The binder covered a mostly helical surface of an HTH arsR-type domain-containing protein from Actinomycetes, where nonpolar side chains lay among scattered polar and charged ones. The binder itself was a helical miniprotein of 70 residues. Nothing was measured in a laboratory: all structures were computed, and each effect was judged from the modelled interface.

Target sequence: MPTKASGTPLTVLTACCAPVDSAVADDAAQSLATMFKALSDPARVKAMSMLLNAEEVCACDIADGIGKSQATASHHLSILRKAGLVTGEKRGTWVYYRAVPERLAAIGDALALGT

Starting binder: SILDRIRRELSPSEFRRFRRALSPVLASPEGRRALARAFAILKEILPDPETRRQVLLVIAQAFERAARRR

A model of the two together, with the target as the first chain:
Amino acid sequence: MPTKASGTPLTVLTACCAPVDSAVADDAAQSLATMFKALSDPARVKAMSMLLNAEEVCACDIADGIGKSQATASHHLSILRKAGLVTGEKRGTWVYYRAVPERLAAIGDALALGT
Amino acid sequence: SILDRIRRELSPSEFRRFRRALSPVLASPEGRRALARAFAILKEILPDPETRRQVLLVIAQAFERAARRR
Repeated sequence: MPTKASGTPLTVLTACCAPVDSAVADDAAQSLATMFKALSDPARVKAMSMLLNAEEVCACDIADGIGKSQATASHHLSILRKAGLVTGEKRGTWVYYRAVPERLAAIGDALALGT
Repeated sequence: SILDRIRRELSPSEFRRFRRALSPVLASPEGRRALARAFAILKEILPDPETRRQVLLVIAQAFERAARRR
């Protein structure tokens, strides 16, 4: 079967890149460090704990629970979202947030598969 | 070792919870090195040990929830 090598610059990747397993392990380690950085604020820790204890939480309830204005809470939630720890969905005038613990599980699995 | 360093940050029951929750990461040398790097960054950013403790517990909680969803 013909490969789509022209659509994928395999020659460049093969010449410059270690095996895929090594690159995946490096990405997982960087992702874990990014998550620790995203949680390095007391307000973000509290927000994350609230989200891990529920299916979803309204942005207003998060703001109330962490003792911050809605603008400040939105800032903290955006940092958590960029780190891949939460997702948000706008429903009418409110945004509802959910934790994404599966990302941590995938990182753990990738790191555990390393010998 | 990274386990000894984390043990100093947590109560005995909290440490057992953390070790259990992160056992997939702790099972490999790569996972232990990644955790050590992440913890070093955490200590640099957060000198307050109480805040560091809370971060470690939230991470354990996240791994516990992920394990239950499998």

Each round altered the best design so far, called the baseline. The first substitution was R65V, in the binder's fourth helix, where arginine had hydrogen-bonded to the backbone of target L51, L52 and A54 and rested against P101. The change was predicted to strengthen binding greatly and became the baseline. Valine lay against target L52 and P101, and the binder shifted, bringing its I41 onto target F36. A compact nonpolar group probably suited the leucine and proline better than a flexible charged one, although the shift may also have contributed.

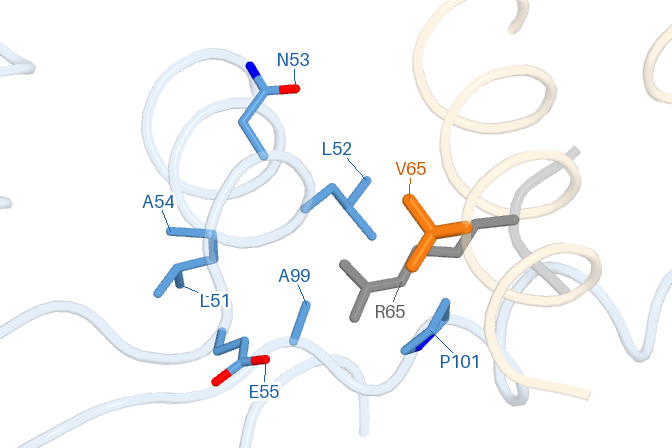
R65V beside target L51, L52, A54 and P101, with the old side chain gray, the new one orange and target residues blue. These views use one predicted model apiece and draw its polar contacts as dashes; the discussion ignores those that don't recur across predictions.

R20D reversed a charge in the binder's second helix, at a position with no steady target contact. The predicted effect was neutral, and arginine stayed. Aspartate also found no partner, which probably explained the indifference.

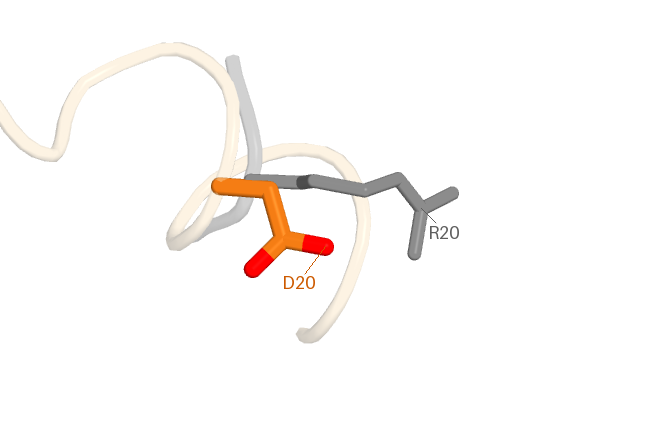
R20D, with no target residue near enough to be drawn.

Q61E replaced a fourth-helix glutamine that hydrogen-bonded to target S49 and N53 and leaned on S49 and L52. The modelled interaction hardly changed, so the baseline stood. Glutamate kept only a hydrogen bond to S49, suggesting that the fuller network added little.

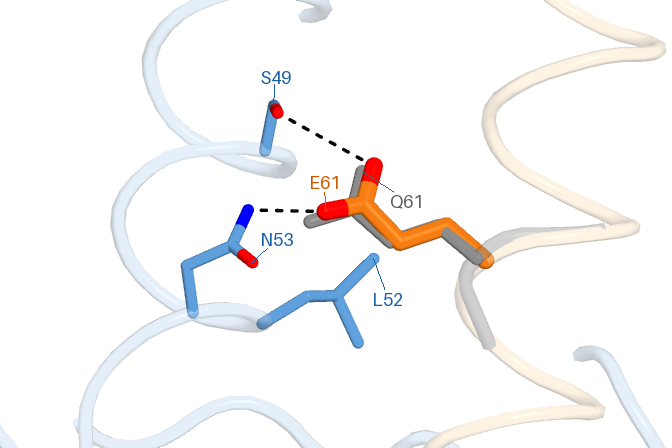
Q61E with target S49, L52 and N53.

Farther along that helix, A66V enlarged an alanine that merely grazed target P101 and A105. This was computed to be favorable and was carried forward. Valine settled against target P101 and E102, its extra methyl groups apparently reaching a surface that alanine could not cover.

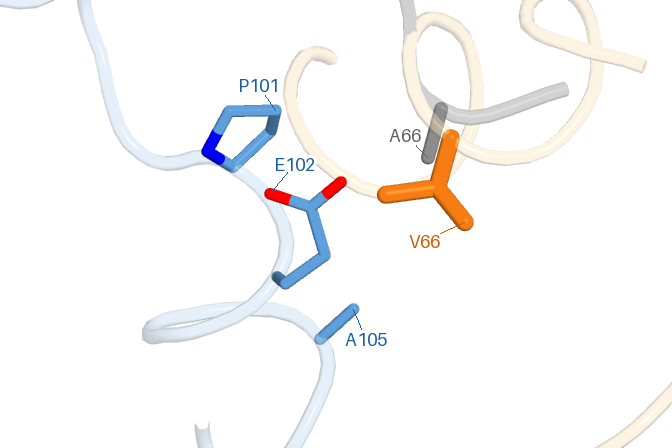
A66V with target P101, E102 and A105.

Q61E was then tried on the new baseline, where glutamine still bonded to target S49 and N53 and touched L52. It was again predicted to be neutral and was set aside. Glutamate retained a bond to S49, and binder A34 gained contact with target G108 without evident benefit.

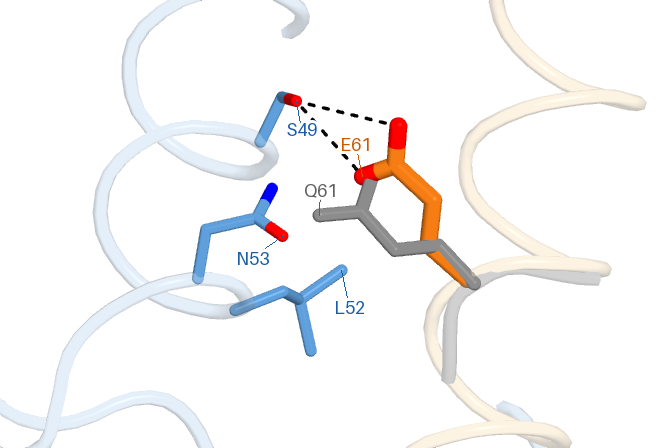
Q61E beside target S49, L52 and N53.

In the binder's third helix, L42I moved the branch point of a side chain resting on target F36. Predicted binding stayed about the same, and leucine was kept. Isoleucine met the same ring, while binder A38 and F63 gained contacts with target F36 and I107, respectively. Either isomer seemed able to cover the aromatic surface.

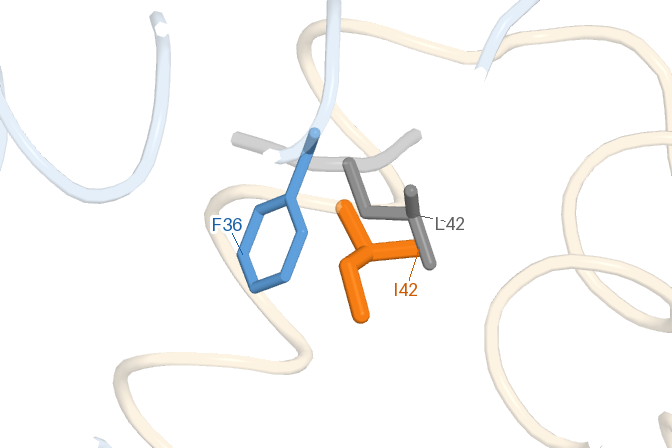
L42I with target F36.

The next round combined V55M and I59V in the fourth helix, where valine had touched target L39 and isoleucine target I107. The modelled interaction became much weaker, and neither was retained. Methionine reached target F36 as well as L39, but the shortened residue 59 lost steady contact, and binder T51 and A62 parted from target S40 and L52. Crowding at 55 or a gap at 59 could have been responsible.

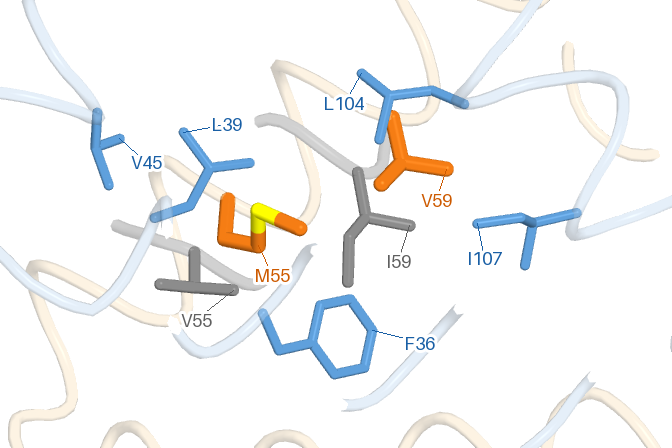
V55M and I59V with target F36, L39 and I107.

Q61K put a positive charge in place of the glutamine that engaged target S49, L52 and N53. No appreciable change was predicted, and glutamine remained. Lysine lay along target L52 and N53 and hydrogen-bonded to the latter, while binder A62 lost contact with L52. The position appeared to accept long polar side chains regardless of charge.

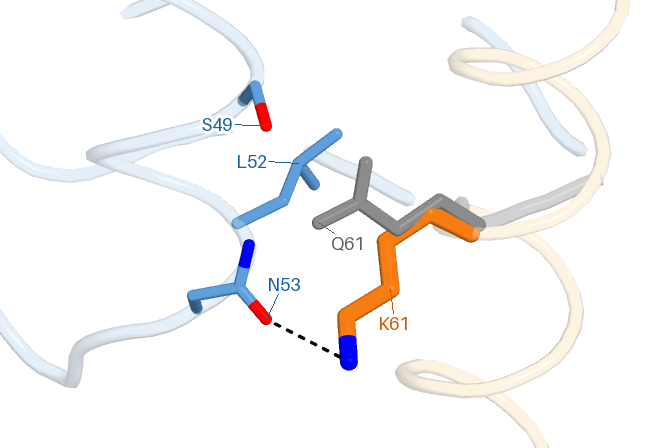
Q61K with target S49, L52 and N53.

I41L and L46F were made together. Binder I41, in the third helix, had spanned target A29, L32, A33 and F36, while L46, in the following loop, touched target S40. The pair was predicted to be strongly deleterious and was dropped. Leucine at 41 kept only target L32 and F36, whereas phenylalanine spread over F36, L39 and S40. Lost coverage of the alanines and excess bulk in the loop were both plausible causes.

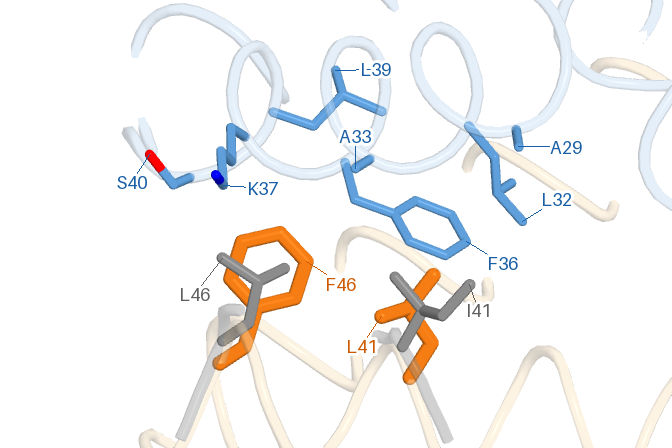
I41L and L46F with target A29, L32, A33, F36, L39 and S40.

V58W introduced an indole ring where a fourth-helix valine had rested on target M48. The predicted effect was sharply negative, so valine stayed. Tryptophan touched target M35, L39, M48 and L52, but binder A62 lost target L52 and P101, and binder V25 lost target G108. The ring may have propped apart surfaces that had fitted closely.

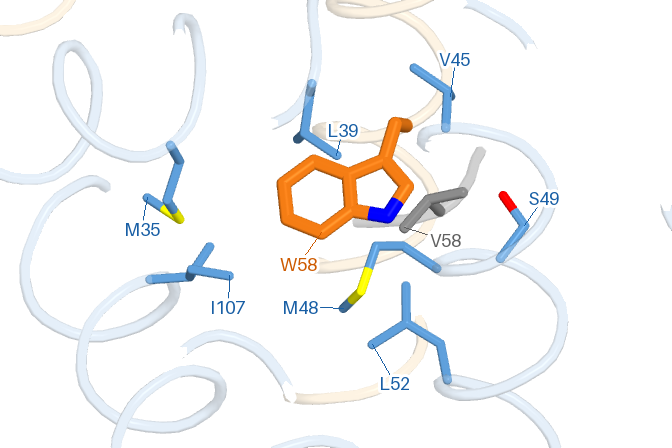
V58W with target M35, L39, M48 and L52.

Another round paired R37I, at a third-helix position without steady target contact, with L46V, at the loop position touching target S40. Together they were predicted to be beneficial, and both entered the baseline. Isoleucine still had no steady partner and valine still touched S40, so the contacts did not explain the gain, and neither substitution could be credited alone.

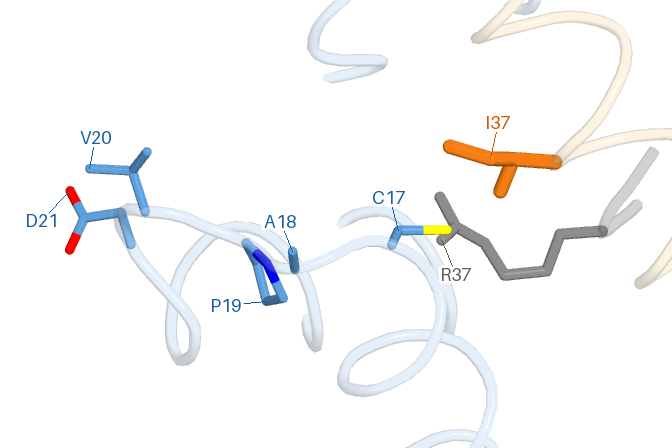
R37I near target C17, A18, P19, V20 and D21.

V66R exchanged the valine lying against target P101 and E102 for a long, charged residue. The modelled interaction was about as strong as before, and valine was retained. Arginine lay against target A105 instead. Considered alongside A66V, this suggested that reaching the target mattered more here than a particular chemistry.

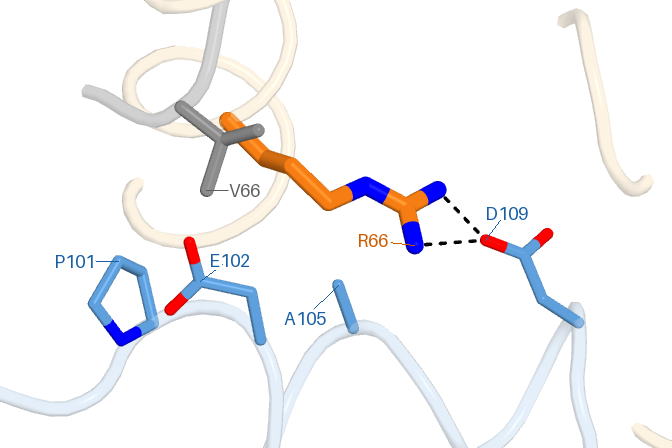
V66R with target P101, E102 and A105.

I37W and V46Y placed aromatic rings at binder position 37, which lacked a steady partner, and position 46, which touched target S40. The combination was computed to be highly unfavorable and was discarded. The binder could no longer be placed reliably, leaving no contacts to interpret. Both designs with a ring at 46 had fared poorly, hinting at limited room, but each carried a second substitution.

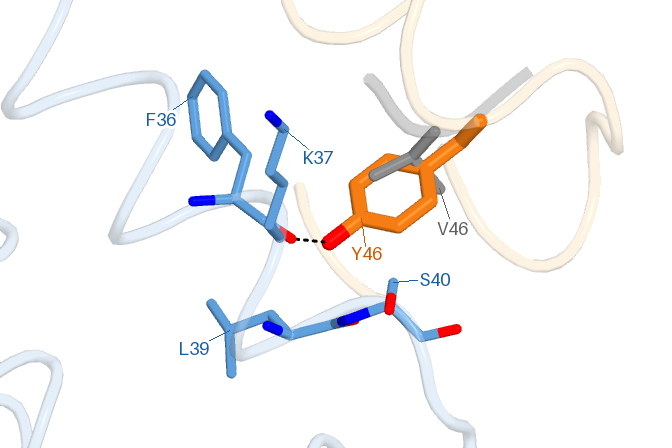
V46Y with target F36, K37, L39 and S40.

E44L removed the charge from a third-helix residue touching T8, in a target loop. Its predicted effect was negligible, and the baseline was unchanged. Leucine made no lasting contact, implying that the contact with T8 contributed little.

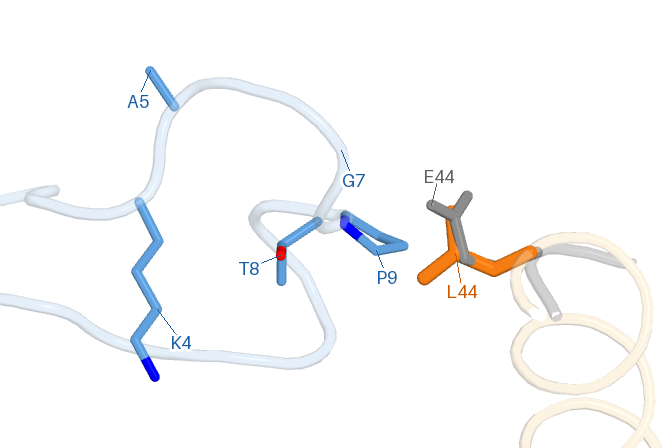
E44L near target G7, T8 and P9.

R33L and L35M altered third-helix residues that only brushed target A18 and I107, respectively. The pair was predicted to be neutral and was not adopted. Leucine at 33 had no steady partner and methionine still skimmed I107, consistent with positions at the margin of the interface.

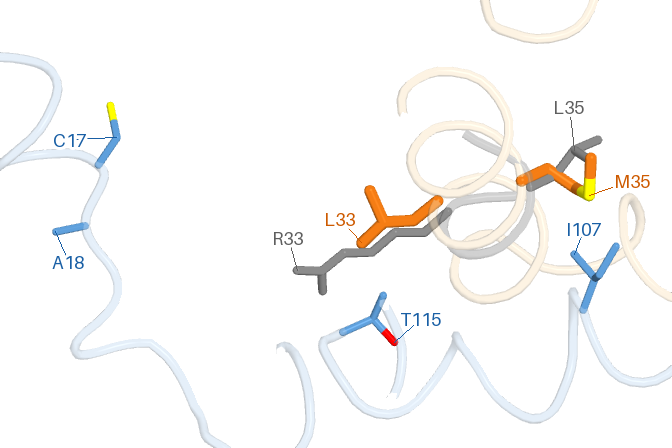
R33L and L35M near target A18 and I107.

In the same helix, E30F replaced a glutamate without steady contact, and R33S the arginine grazing target A18. Computed binding was essentially unaltered, and neither was kept. Phenylalanine met target D109, serine had no steady partner, and binder V55 gained target F36. A charged aspartate probably offered the ring little nonpolar surface to bury.

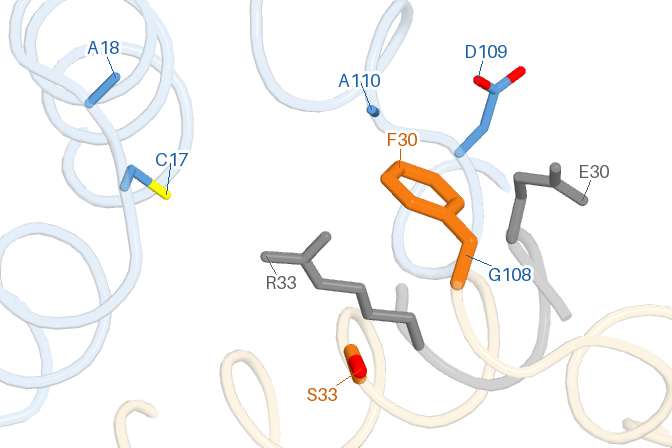
E30F and R33S near target A18 and D109.

A38I enlarged a third-helix alanine that sat against target L32 and F36. It was predicted to weaken binding markedly, and alanine stayed. Isoleucine touched target F36, I107 and L111 but no longer L32, and binder V25 lost target G108. The space seemed better matched to a methyl group than to a branched chain.

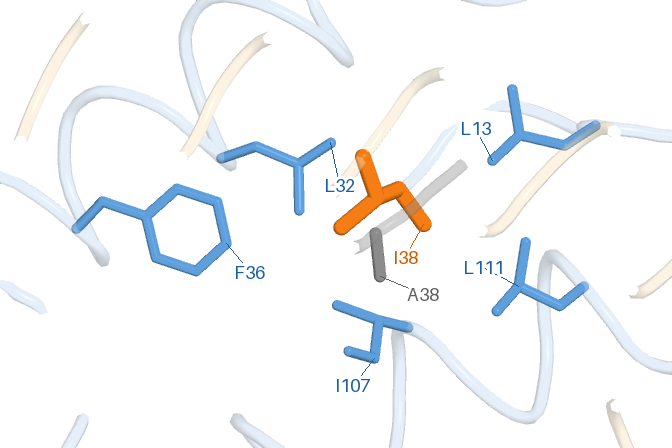
A38I with target L32, F36, I107 and L111.

V58W was repeated on the current baseline, where valine touched target V45, M48 and S49. Once more the modelled interaction grew much weaker, and the substitution was rejected. Tryptophan reached target L39, M48, S49, L52 and L104, while binder V25, I59 and A62 lost target G108, I107 and L52, respectively. As before, local bulk apparently came at the expense of the wider fit.

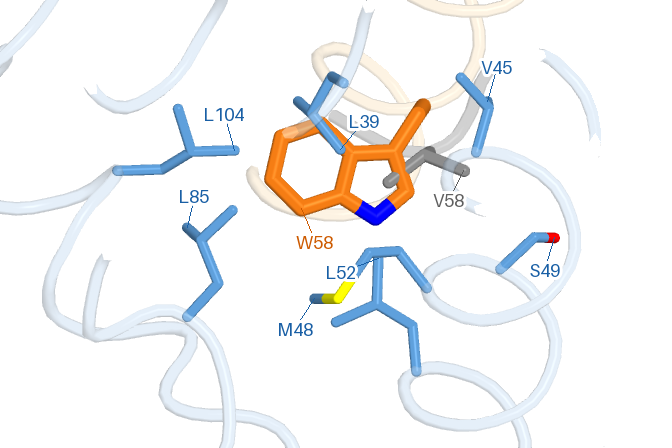
V58W with target L39, V45, M48, S49, L52 and L104.

The best design overall carried R37I, L46V, R65V and A66V. Its interface was modelled with confidence, and it was predicted to bind far more strongly than the starting binder.

Final binder: SILDRIRRELSPSEFRRFRRALSPVLASPEGRRALAIAFAILKEIVPDPETRRQVLLVIAQAFEVVARRR

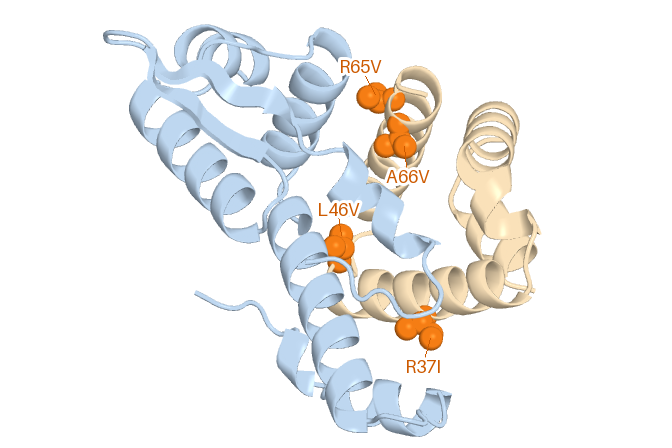
The final complex, with the target pale blue, the binder pale orange and the side chains changed by R37I, L46V, R65V and A66V as orange spheres.

The predictions favored a closely fitted, largely aliphatic face formed by the binder's third and fourth helices. In the third, binder A38, I41, L42 and I45 surrounded target F36, with alanine preferred to isoleucine at 38 and either leucine or isoleucine accepted at 42. In the fourth, binder V55, V58, I59 and A62 covered target L39, M48, I107 and L52, respectively. Beside target P101, binder position 65 favored valine over arginine, and 66 something larger than alanine. Isoleucine at 37 and valine at 46 were favored as a pair, while 61 tolerated glutamine, glutamate or lysine.

The predictions argued against added bulk at 38 and 58, even when it reached more target residues. Aromatic rings at 46 and the substitutions I37W, I41L, V55M and I59V were also suspect, although each was disfavored only as part of a pair. On this surface, the modelled advantage went to modest nonpolar side chains that reached the target while leaving their neighbors seated.